# A nanobody for the ribonuclease P protein component

The target is the ribonuclease P protein component from Eubacteriales: MKKILTLKKNYEFRYVLNKGKVYYGNQIIVYINKNKKYTNILGIAINTKLGKAVRRNRVKRLIRENYRIINKDIEQGYNIVFLWNKNINIKQANYFEIKKDMKNIFKRAKLM

The starting nanobody, numbered sequentially along its chain: QVQLQESGGGLVQAGGSLRLSCAASGRTSSIDAMGWFRQAPGKEREFVAAIFSEDGSTYDADSVKGRFAISRDNAKNTVYLQMNSLKPEDTAVYYCAAISSESFRLTESDFDYWGQGTQVTVSS

In silico complex, binder last:
């Protein structure tokens, strides 16, 4: 099983979130920026104001589960940062809604 | 609690320069970034520039790139916006704002603290 490569440093998140292209789903928001590597690199940043740690960690797990599958079928070489849509209550996080969002976003970004 | 106090606004001729200052007080050690937004009459408030406390990295809106520069005092409680080559379209109320919520994004909703604003008017 391939390991998911992830962003490690705060400046990596800041760069993608402030220079990357944004795509809006119903539950998630995705920022995408071309990197200089051969693989996609995942970031997940859920604002602490959006809910308690248990709720934020559940959202992160749902995003990672969906990403692990979909990343096999998308173009490589991008830094990809997921955020939660603040207009949706974090308690309503749904695996299949996130899957639908993720597929639609990657098609619009021409990674799919 | 963080309080922000802007200064340095005023009237200036097109092509001129102004320097805005923003002094932070209170729980300043919790500030992750400080920056500037502006709001022209009848328009939505827009991002201008910001600087992150961790590494001093800066981000500017495209509309001001090359003309405005954000910087930080060595004391790290004051940020400045140097505004050069001013145009009438830069006329706005300029707001200092700060992030203390660990957000890496610089959108309006990510800023937790706001100053009262200072007027900048650029005459033609």
């Amino acid at each position: 099983m391939k390991k998911i490569l992830t962003l490690k440093k705060n400046y990596e998140f800041r760069y993608v979130l402030n220079k990357g292209k944004v795509y809006y789903g119903n539950q998630i928001i995705v920022y995408i920026n071309k990197n200089k590597k051969y693989t996609n690199i995942l970031g997940i940043a859920i604002n602490t104001k959006l809910g308690k740690a248990v709720r934020r960690n559940r959202v992160k797990r749902l995003i990672r589960e969906n990403y692990r599958i979909i990343n096999k079928d998308i173009e490589q070489g991008y830094n990809i940062v997921f955020l939660w849509n603040k207009n949706i209550n974090i308690k309503q996080a749904n695996y299949f809604e996130i899957k639908k969002d993720m597929k639609n976003i990657f098609k619009r970004a021409k990674l799919m | 609690q963080v309080q922000l106090q802007e200064s340095g606004g005023g009237l200036v001729q097109a092509g001129g320069s102004l320097r805005l200052s923003c002094a932070a007080s209170g729980r300043t050690s919790s500030i992750d970034a400080m920056g500037w937004f502006r709001q022209a009459p009848g328009k939505e408030r827009e991002f201008v520039a910001a600087i992150f406390s961790e590494d001093g990295s800066t981000y500017d809106a495209d509309s001001v790139k090359g003309r405005f520069a954000i910087s930080r005092d060595n004391a790290k409680n004051t940020v400045y916006l140097q505004m050069n080559s001013l145009k009438p379209e830069d006329t706005a109320v300029y707001y200092c704002a700060a992030i203390s919520s660990e957000s890496f994004r610089l959108t309006e909703s990510d800023f937790d603290y706001w100053g009262q604003g200072t007027q900048v008017t650029v005459s033609s």

All structures and effects on binding here are computed rather than measured.

## CDR3, CDR2 and the target helix

Is the Arg105Lys, Asp112Tyr variant predicted to bind more strongly than the starting design? No, far more weakly. Binder Arg105 lies against target Leu17, Tyr31 and Leu83 and hydrogen-bonds to Tyr31, while binder Asp112 forms a salt bridge with target Lys49. The variant cannot be placed reliably on the target. Lysine lacks arginine's broad, flat tip and tyrosine lacks aspartate's charge, so either change could be responsible.

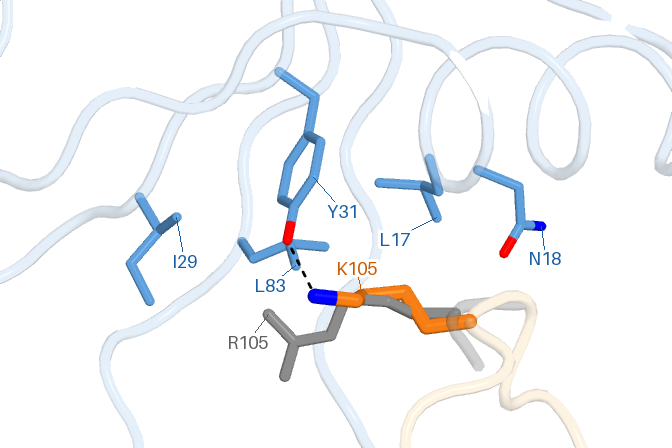
Binder Arg105Lys, with the old side chain gray, the new one orange, and target residues including Leu17, Tyr31 and Leu83 blue. The close-ups each come from a single predicted structure, whose polar contacts are dashed; the text goes by what most predictions agree on, which may be fewer bonds.

Does Phe52Glu with Phe104Leu retain, exceed or fall short of the starting design's predicted binding? It exceeds it, and becomes the working design. Binder Phe52 rests on target Arg14, whereas Glu52 forms a salt bridge with it and touches target Tyr11. Binder Leu104 keeps the contacts with target Asn10, Phe13 and Leu17 but loses Arg14 and Asn18. The nanobody also shifts: its Glu54 and Asp55 trade salt bridges to Arg14 for contact with Tyr11, and its Asp32 hydrogen-bonds to Asn10. The gain may reflect this whole rearrangement.

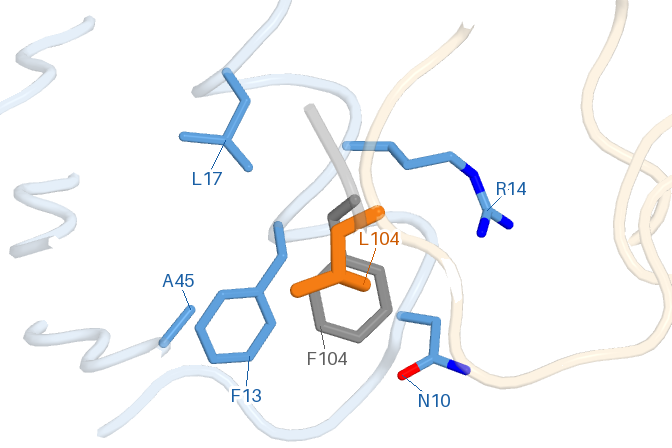
Binder Phe104Leu among target Asn10, Phe13, Arg14 and Leu17.

Would Glu52Phe with Arg105Phe outcompete the working design? No, it is predicted to lose badly, with no convincing fit. Phenylalanine can supply neither Glu52's salt bridge to target Arg14 nor Arg105's hydrogen bond to target Tyr31. Since the starting binder accommodates Phe52, position 105 is the likelier problem.

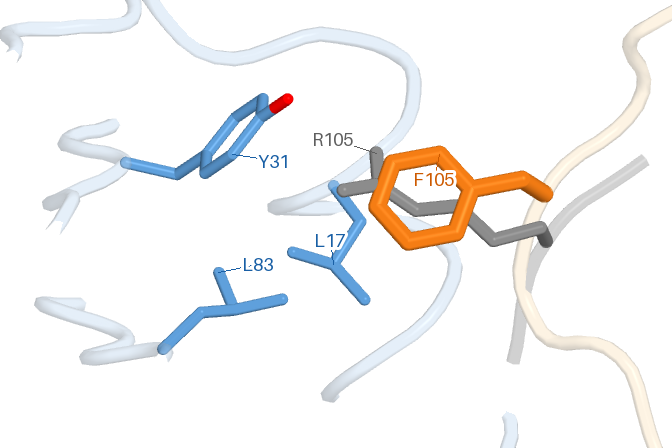
Binder Arg105Phe beside target Leu17, Tyr31 and Leu83.

## Along target Asn10, Tyr15 and Asn18

Is Asp32Gly with Leu106Ser expected to increase affinity? No, a large decrease is expected. In the working design, Asp32 in CDR1 hydrogen-bonds to target Asn10, and Leu106 in CDR3 sits against target Asn18. The smaller replacements probably withdraw that support, though the variant's placement is too uncertain to tell.

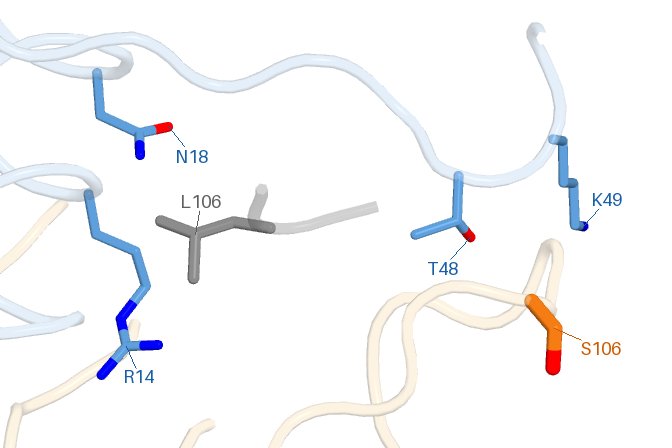
Binder Leu106Ser, overlaid on the working design's pose, near target Arg14, Asn18 and Lys49.

Is the Ser57Gln, Glu102His variant a stronger binder? No, it is predicted to be about equivalent, and neither change is kept. Binder Gln57 leans on target Tyr15 as serine does, and His102, like glutamate, only grazes target Asn10. A backbone hydrogen bond from binder Thr58 to target Lys19 disappears at little apparent cost.

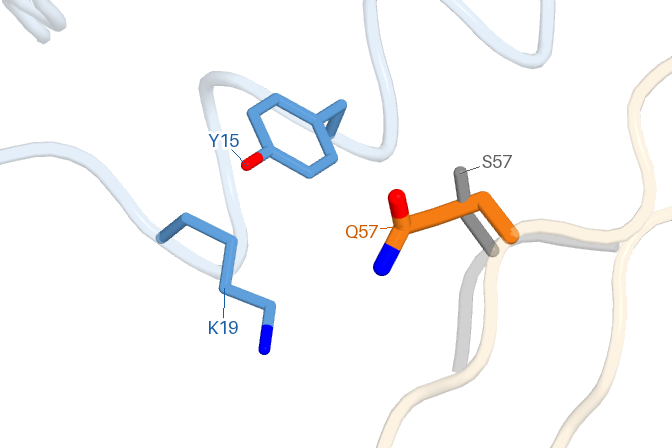
Binder Ser57Gln next to target Tyr15 and Lys19.

How does Tyr59Trp with Ser103Glu measure up to the working design? Its predicted binding falls far short, and no dependable complex emerges. Binder Tyr59 covers target Tyr15, Asn18 and Lys19 and hydrogen-bonds to Tyr15's backbone, while the backbone of binder Ser103 bonds to target Arg14. Tryptophan may be too bulky here, or glutamate may disturb CDR3.

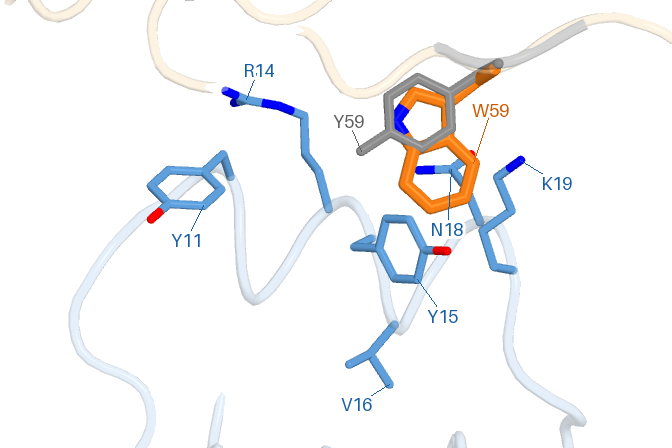
Binder Tyr59Trp, superimposed on the working design's pose, with target Tyr15, Asn18 and Lys19.

Would Ser57Thr with Leu106Val win a competition for the target? No, it is expected to lose heavily. Binder Ser57 touches target Tyr15 and binder Leu106 touches target Asn18, but the variant has no clear docking position. Although both changes look conservative, each adds a branch next to the backbone, which may crowd the loops, and valine has less reach than leucine.

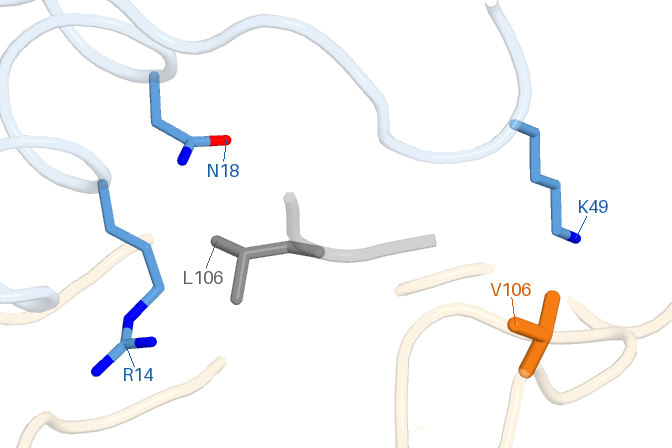
Binder Leu106Val, laid onto the working design's pose, near target Arg14, Asn18 and Lys49.

Should Asp32Tyr with Glu102Asp raise affinity? No, little change is expected, so the working design stands. Binder Tyr32 gives up aspartate's hydrogen bond to target Asn10 and merely brushes target Arg14. Binder Asp102, however, turns a marginal contact with Asn10 into a hydrogen bond, so loss and gain may cancel.

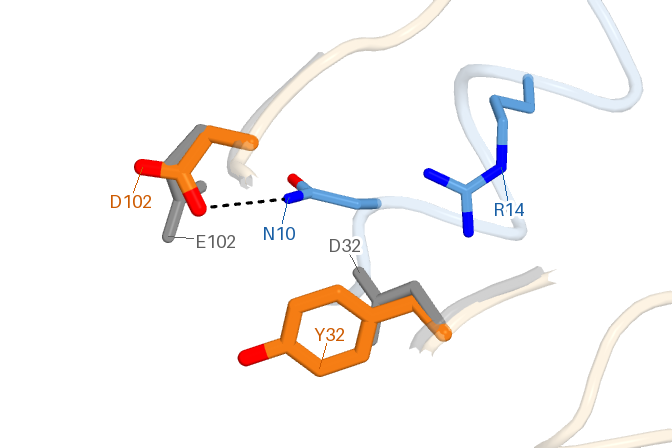
Binder Asp32Tyr and Glu102Asp with target Asn10 and Arg14.

Does Ser101Asp with Glu102Ser make a stronger binder? No, a much weaker one is predicted, without a trustworthy pose. Both original residues only skim target Asn10, so their contacts do not explain the drop.

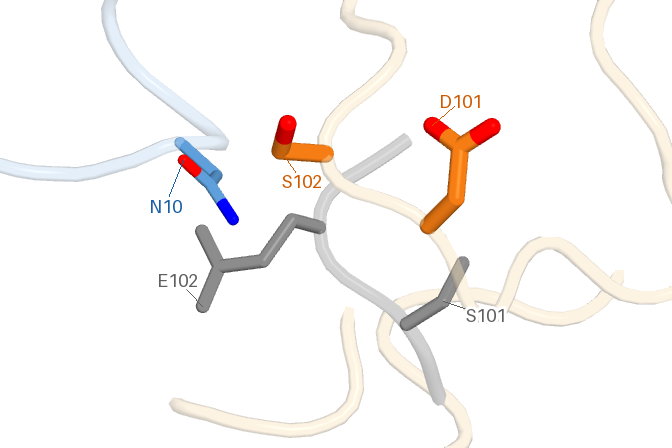
Binder Ser101Asp and Glu102Ser near target Asn10.

## Around target Arg14

Does the combination of Glu52Phe, Ser57Gln and Tyr59Phe match, beat or trail the working design? It beats it in predicted binding, and all three changes carry forward. The nanobody shifts, and its Phe52 rests on target Arg14 in place of glutamate's salt bridge. Binder Gln57 leaves target Tyr15 to lie against Tyr11 and Arg14, hydrogen-bonding to Arg14 and to Tyr11's backbone. Binder Phe59 loses tyrosine's hydrogen bond but adds Arg14 to its contacts with target Tyr15, Asn18 and Lys19.

Binder Glu54 and Asp55 also regain their salt bridges to Arg14, and Glu54 replaces Asp32 in bonding to target Asn10. Aromatic rings against the arginine and acids at its charged tip plausibly suit it well, although no single change can take the credit.

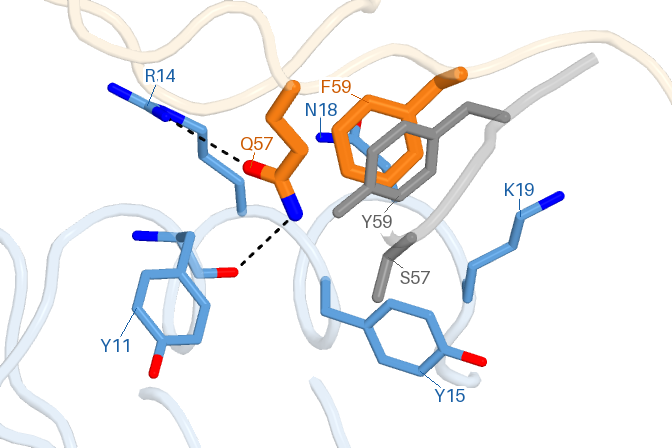
Binder Tyr59Phe and Ser57Gln with target Tyr11, Arg14, Tyr15, Asn18 and Lys19.

Would Phe59Leu with Leu106Ile outcompete this new working design? No, it is predicted to lose by a wide margin. Binder Ile106 preserves leucine's packing and backbone hydrogen bond with target Asn18, but Leu59 reaches only Asn18, abandoning target Arg14, Tyr15 and Lys19. Binder Arg105 also loses target Leu83. The missing ring seems the likelier cause, and a new salt bridge from binder Asp62 to Lys19 does not make up the difference.

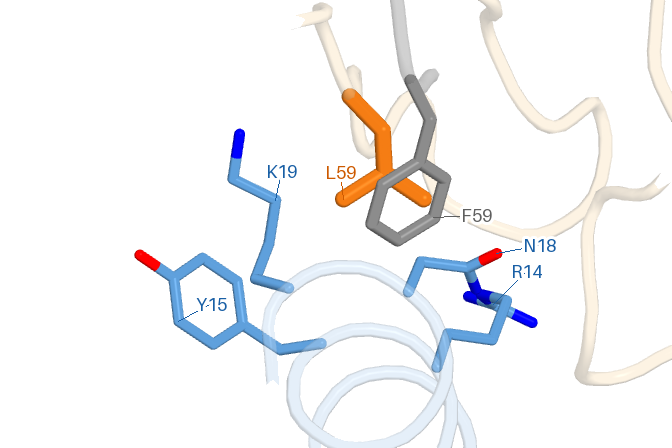
Binder Phe59Leu beside target Arg14, Tyr15, Asn18 and Lys19.

Are Phe52Arg, Leu104Met and Ser109Phe together expected to improve affinity? No, a steep fall is expected, and the variant finds no settled position. Arginine at binder position 52 would face target Arg14, so repulsion is plausible. Methionine might also upset Leu104's fit against target Asn10, Phe13 and Arg14. Binder Ser109 has no consistent target contact to lose.

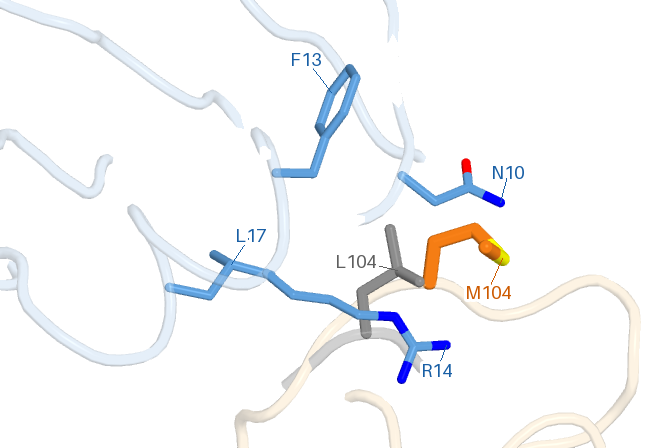
Binder Leu104Met among target Asn10, Phe13, Arg14 and Leu17.

## The surface around target Leu17 and Asn18

Is the Leu104Phe, Thr107Ile variant a stronger binder? Yes, it is predicted to be stronger, and it becomes the working design. Binder Phe104 keeps leucine's contacts with target Asn10, Phe13 and Arg14 and its backbone hydrogen bond to Asn18, and also reaches Leu17. Neither residue at binder position 107 steadily touches the target. The larger ring probably fills the site better in this pose, though Ile107 could help indirectly.

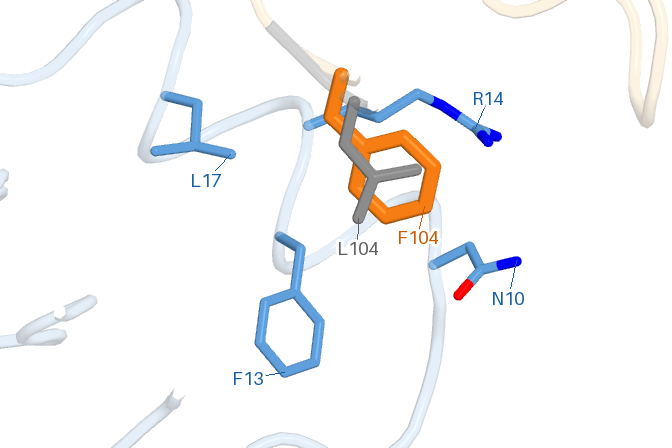
Binder Leu104Phe with target Asn10, Phe13, Arg14 and Leu17.

Does Phe59Tyr with Arg105Trp preserve, improve or reduce predicted binding? It reduces it greatly, leaving the complex ill-defined. Tyrosine adds a hydroxyl to the binder ring that spans target Arg14, Tyr15, Asn18 and Lys19. Tryptophan puts rigid bulk where a flexible arginine meets target Leu17, Tyr31 and Leu83. Either could spoil the fit.

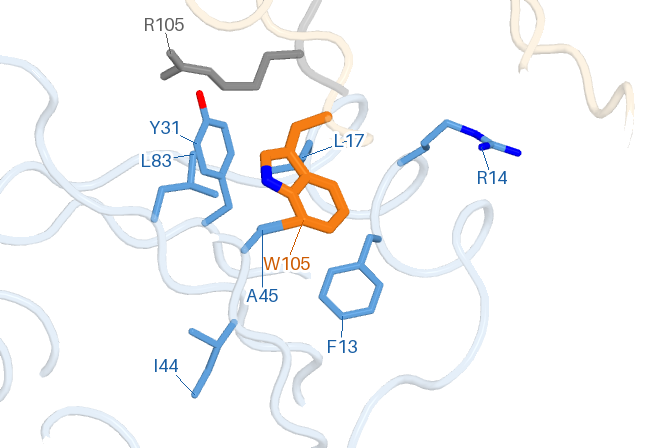
Binder Arg105Trp amid target residues including Leu17, Tyr31 and Leu83.

Would Phe59Tyr paired with Asp110Gly displace the working design from the target? No, it is predicted to compete far less well, and cannot be docked with confidence. Binder Asp110 makes no lasting target contact, which points toward the added hydroxyl near target Tyr15. Yet earlier designs tolerate Tyr59, and glycine could loosen CDR3, so the cause remains open.

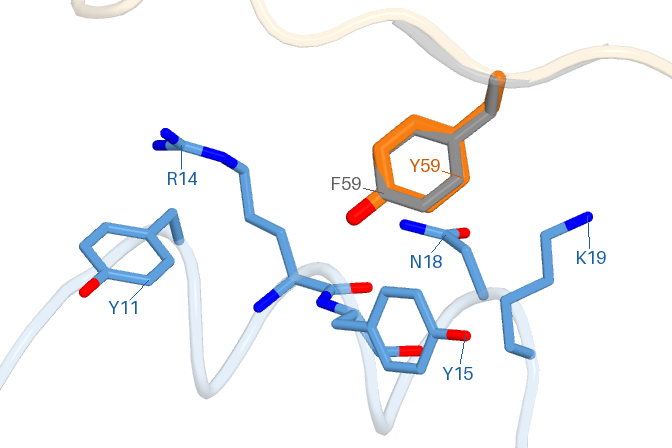
Binder Phe59Tyr, overlaid on the working design's pose, with target Arg14, Tyr15, Asn18 and Lys19.

Should Gln57Leu, Phe104Ala and Asp110Gln together increase affinity? No, a large decrease is expected, with no reliable placement. Leucine's side chain cannot make Gln57's hydrogen bonds to target Tyr11 and Arg14, and alanine removes the ring lying against target Phe13 and Leu17. These are plausible causes, though an indirect effect of binder position 110 is also possible.

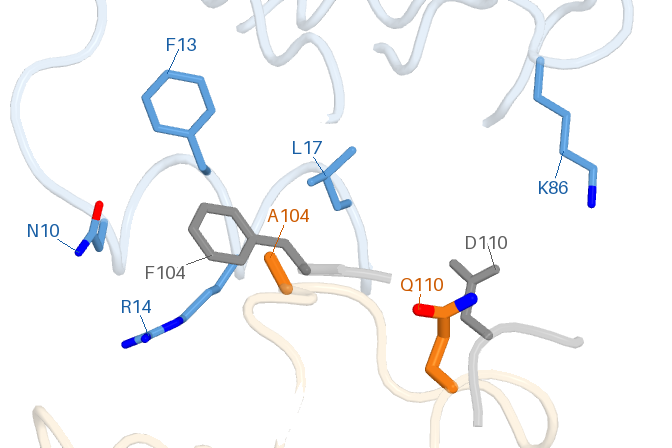
Binder Phe104Ala and Asp110Gln with target Asn10, Phe13, Arg14, Leu17 and Lys86.

## Near target Asn47 and Asn10

Is the Ser101Tyr, Ser103Asn variant predicted to bind more tightly? No, more weakly. Binder Ser101 makes a backbone hydrogen bond to target Asn47, whereas Tyr101 leans on target Lys49. Binder position 103 hardly meets Asn47 in either form. The lost bond may outweigh the new packing, which includes binder Phe104 against target Ala45.

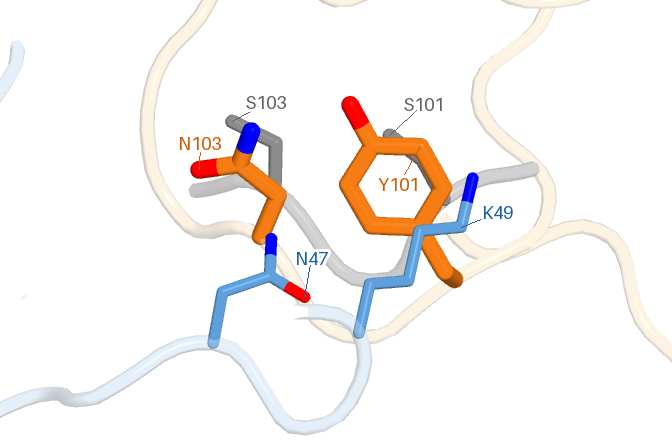
Binder Ser101Tyr and Ser103Asn near target Asn47 and Lys49.

Does Glu54Tyr with Asp55Tyr retain, exceed or fall short of the working design's predicted binding? It falls far short. Both binder acids form salt bridges with target Arg14, and Glu54 also hydrogen-bonds to target Asn10. In the variant, Tyr54 holds no steady contact and Tyr55 rests on target Tyr11, apparently a poor substitute for charge pairing.

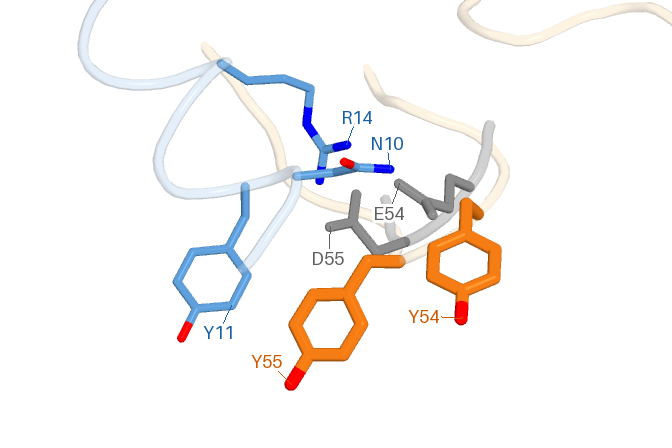
Binder Glu54Tyr and Asp55Tyr with target Asn10, Tyr11 and Arg14.

## The whole interface

The best design is the one from the Leu104Phe, Thr107Ile trial, and it is predicted to bind far better than the starting nanobody. With positions 52 and 104 back to phenylalanine, its net changes are Ser57Gln, Tyr59Phe and Thr107Ile.

Its sequence is: QVQLQESGGGLVQAGGSLRLSCAASGRTSSIDAMGWFRQAPGKEREFVAAIFSEDGQTFDADSVKGRFAISRDNAKNTVYLQMNSLKPEDTAVYYCAAISSESFRLIESDFDYWGQGTQVTVSS

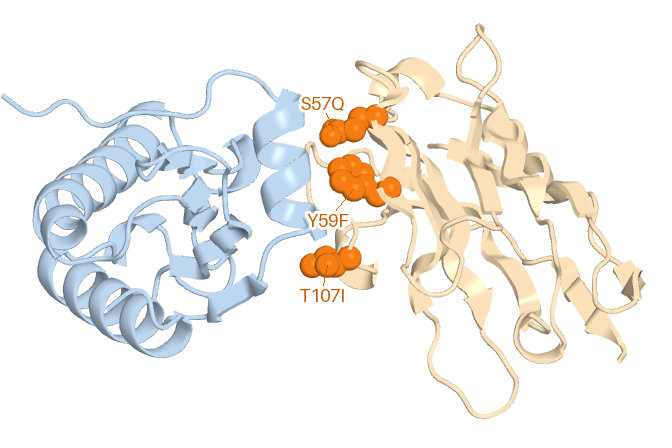
The final complex, with the target pale blue, the binder pale orange and the side chains that differ from the start as orange spheres.

The predictions favor a binder whose CDR2 surrounds target Arg14, with acids at 54 and 55, phenylalanines at 52 and 59, and a hydrogen-bonding glutamine at 57. These preferences appear to depend on one another: Glu52 belongs to an improved design in a different pose, and Gln57 makes its hydrogen bonds here only alongside Phe52 and Phe59.

In CDR3, they favor an aromatic ring at 104 against target Phe13 and Leu17, arginine at 105 reaching target Tyr31, leucine at 106 beside target Asn18, and a small serine at 101 near target Asn47. Binder position 102 seems more forgiving.

They argue against removing the acids at binder positions 54 and 55, placing a positive charge at 52, shrinking 59 to leucine or 104 to alanine, and replacing Arg105 or Leu106 even with close relatives. Because every trial combines changes, each of these preferences is an inference.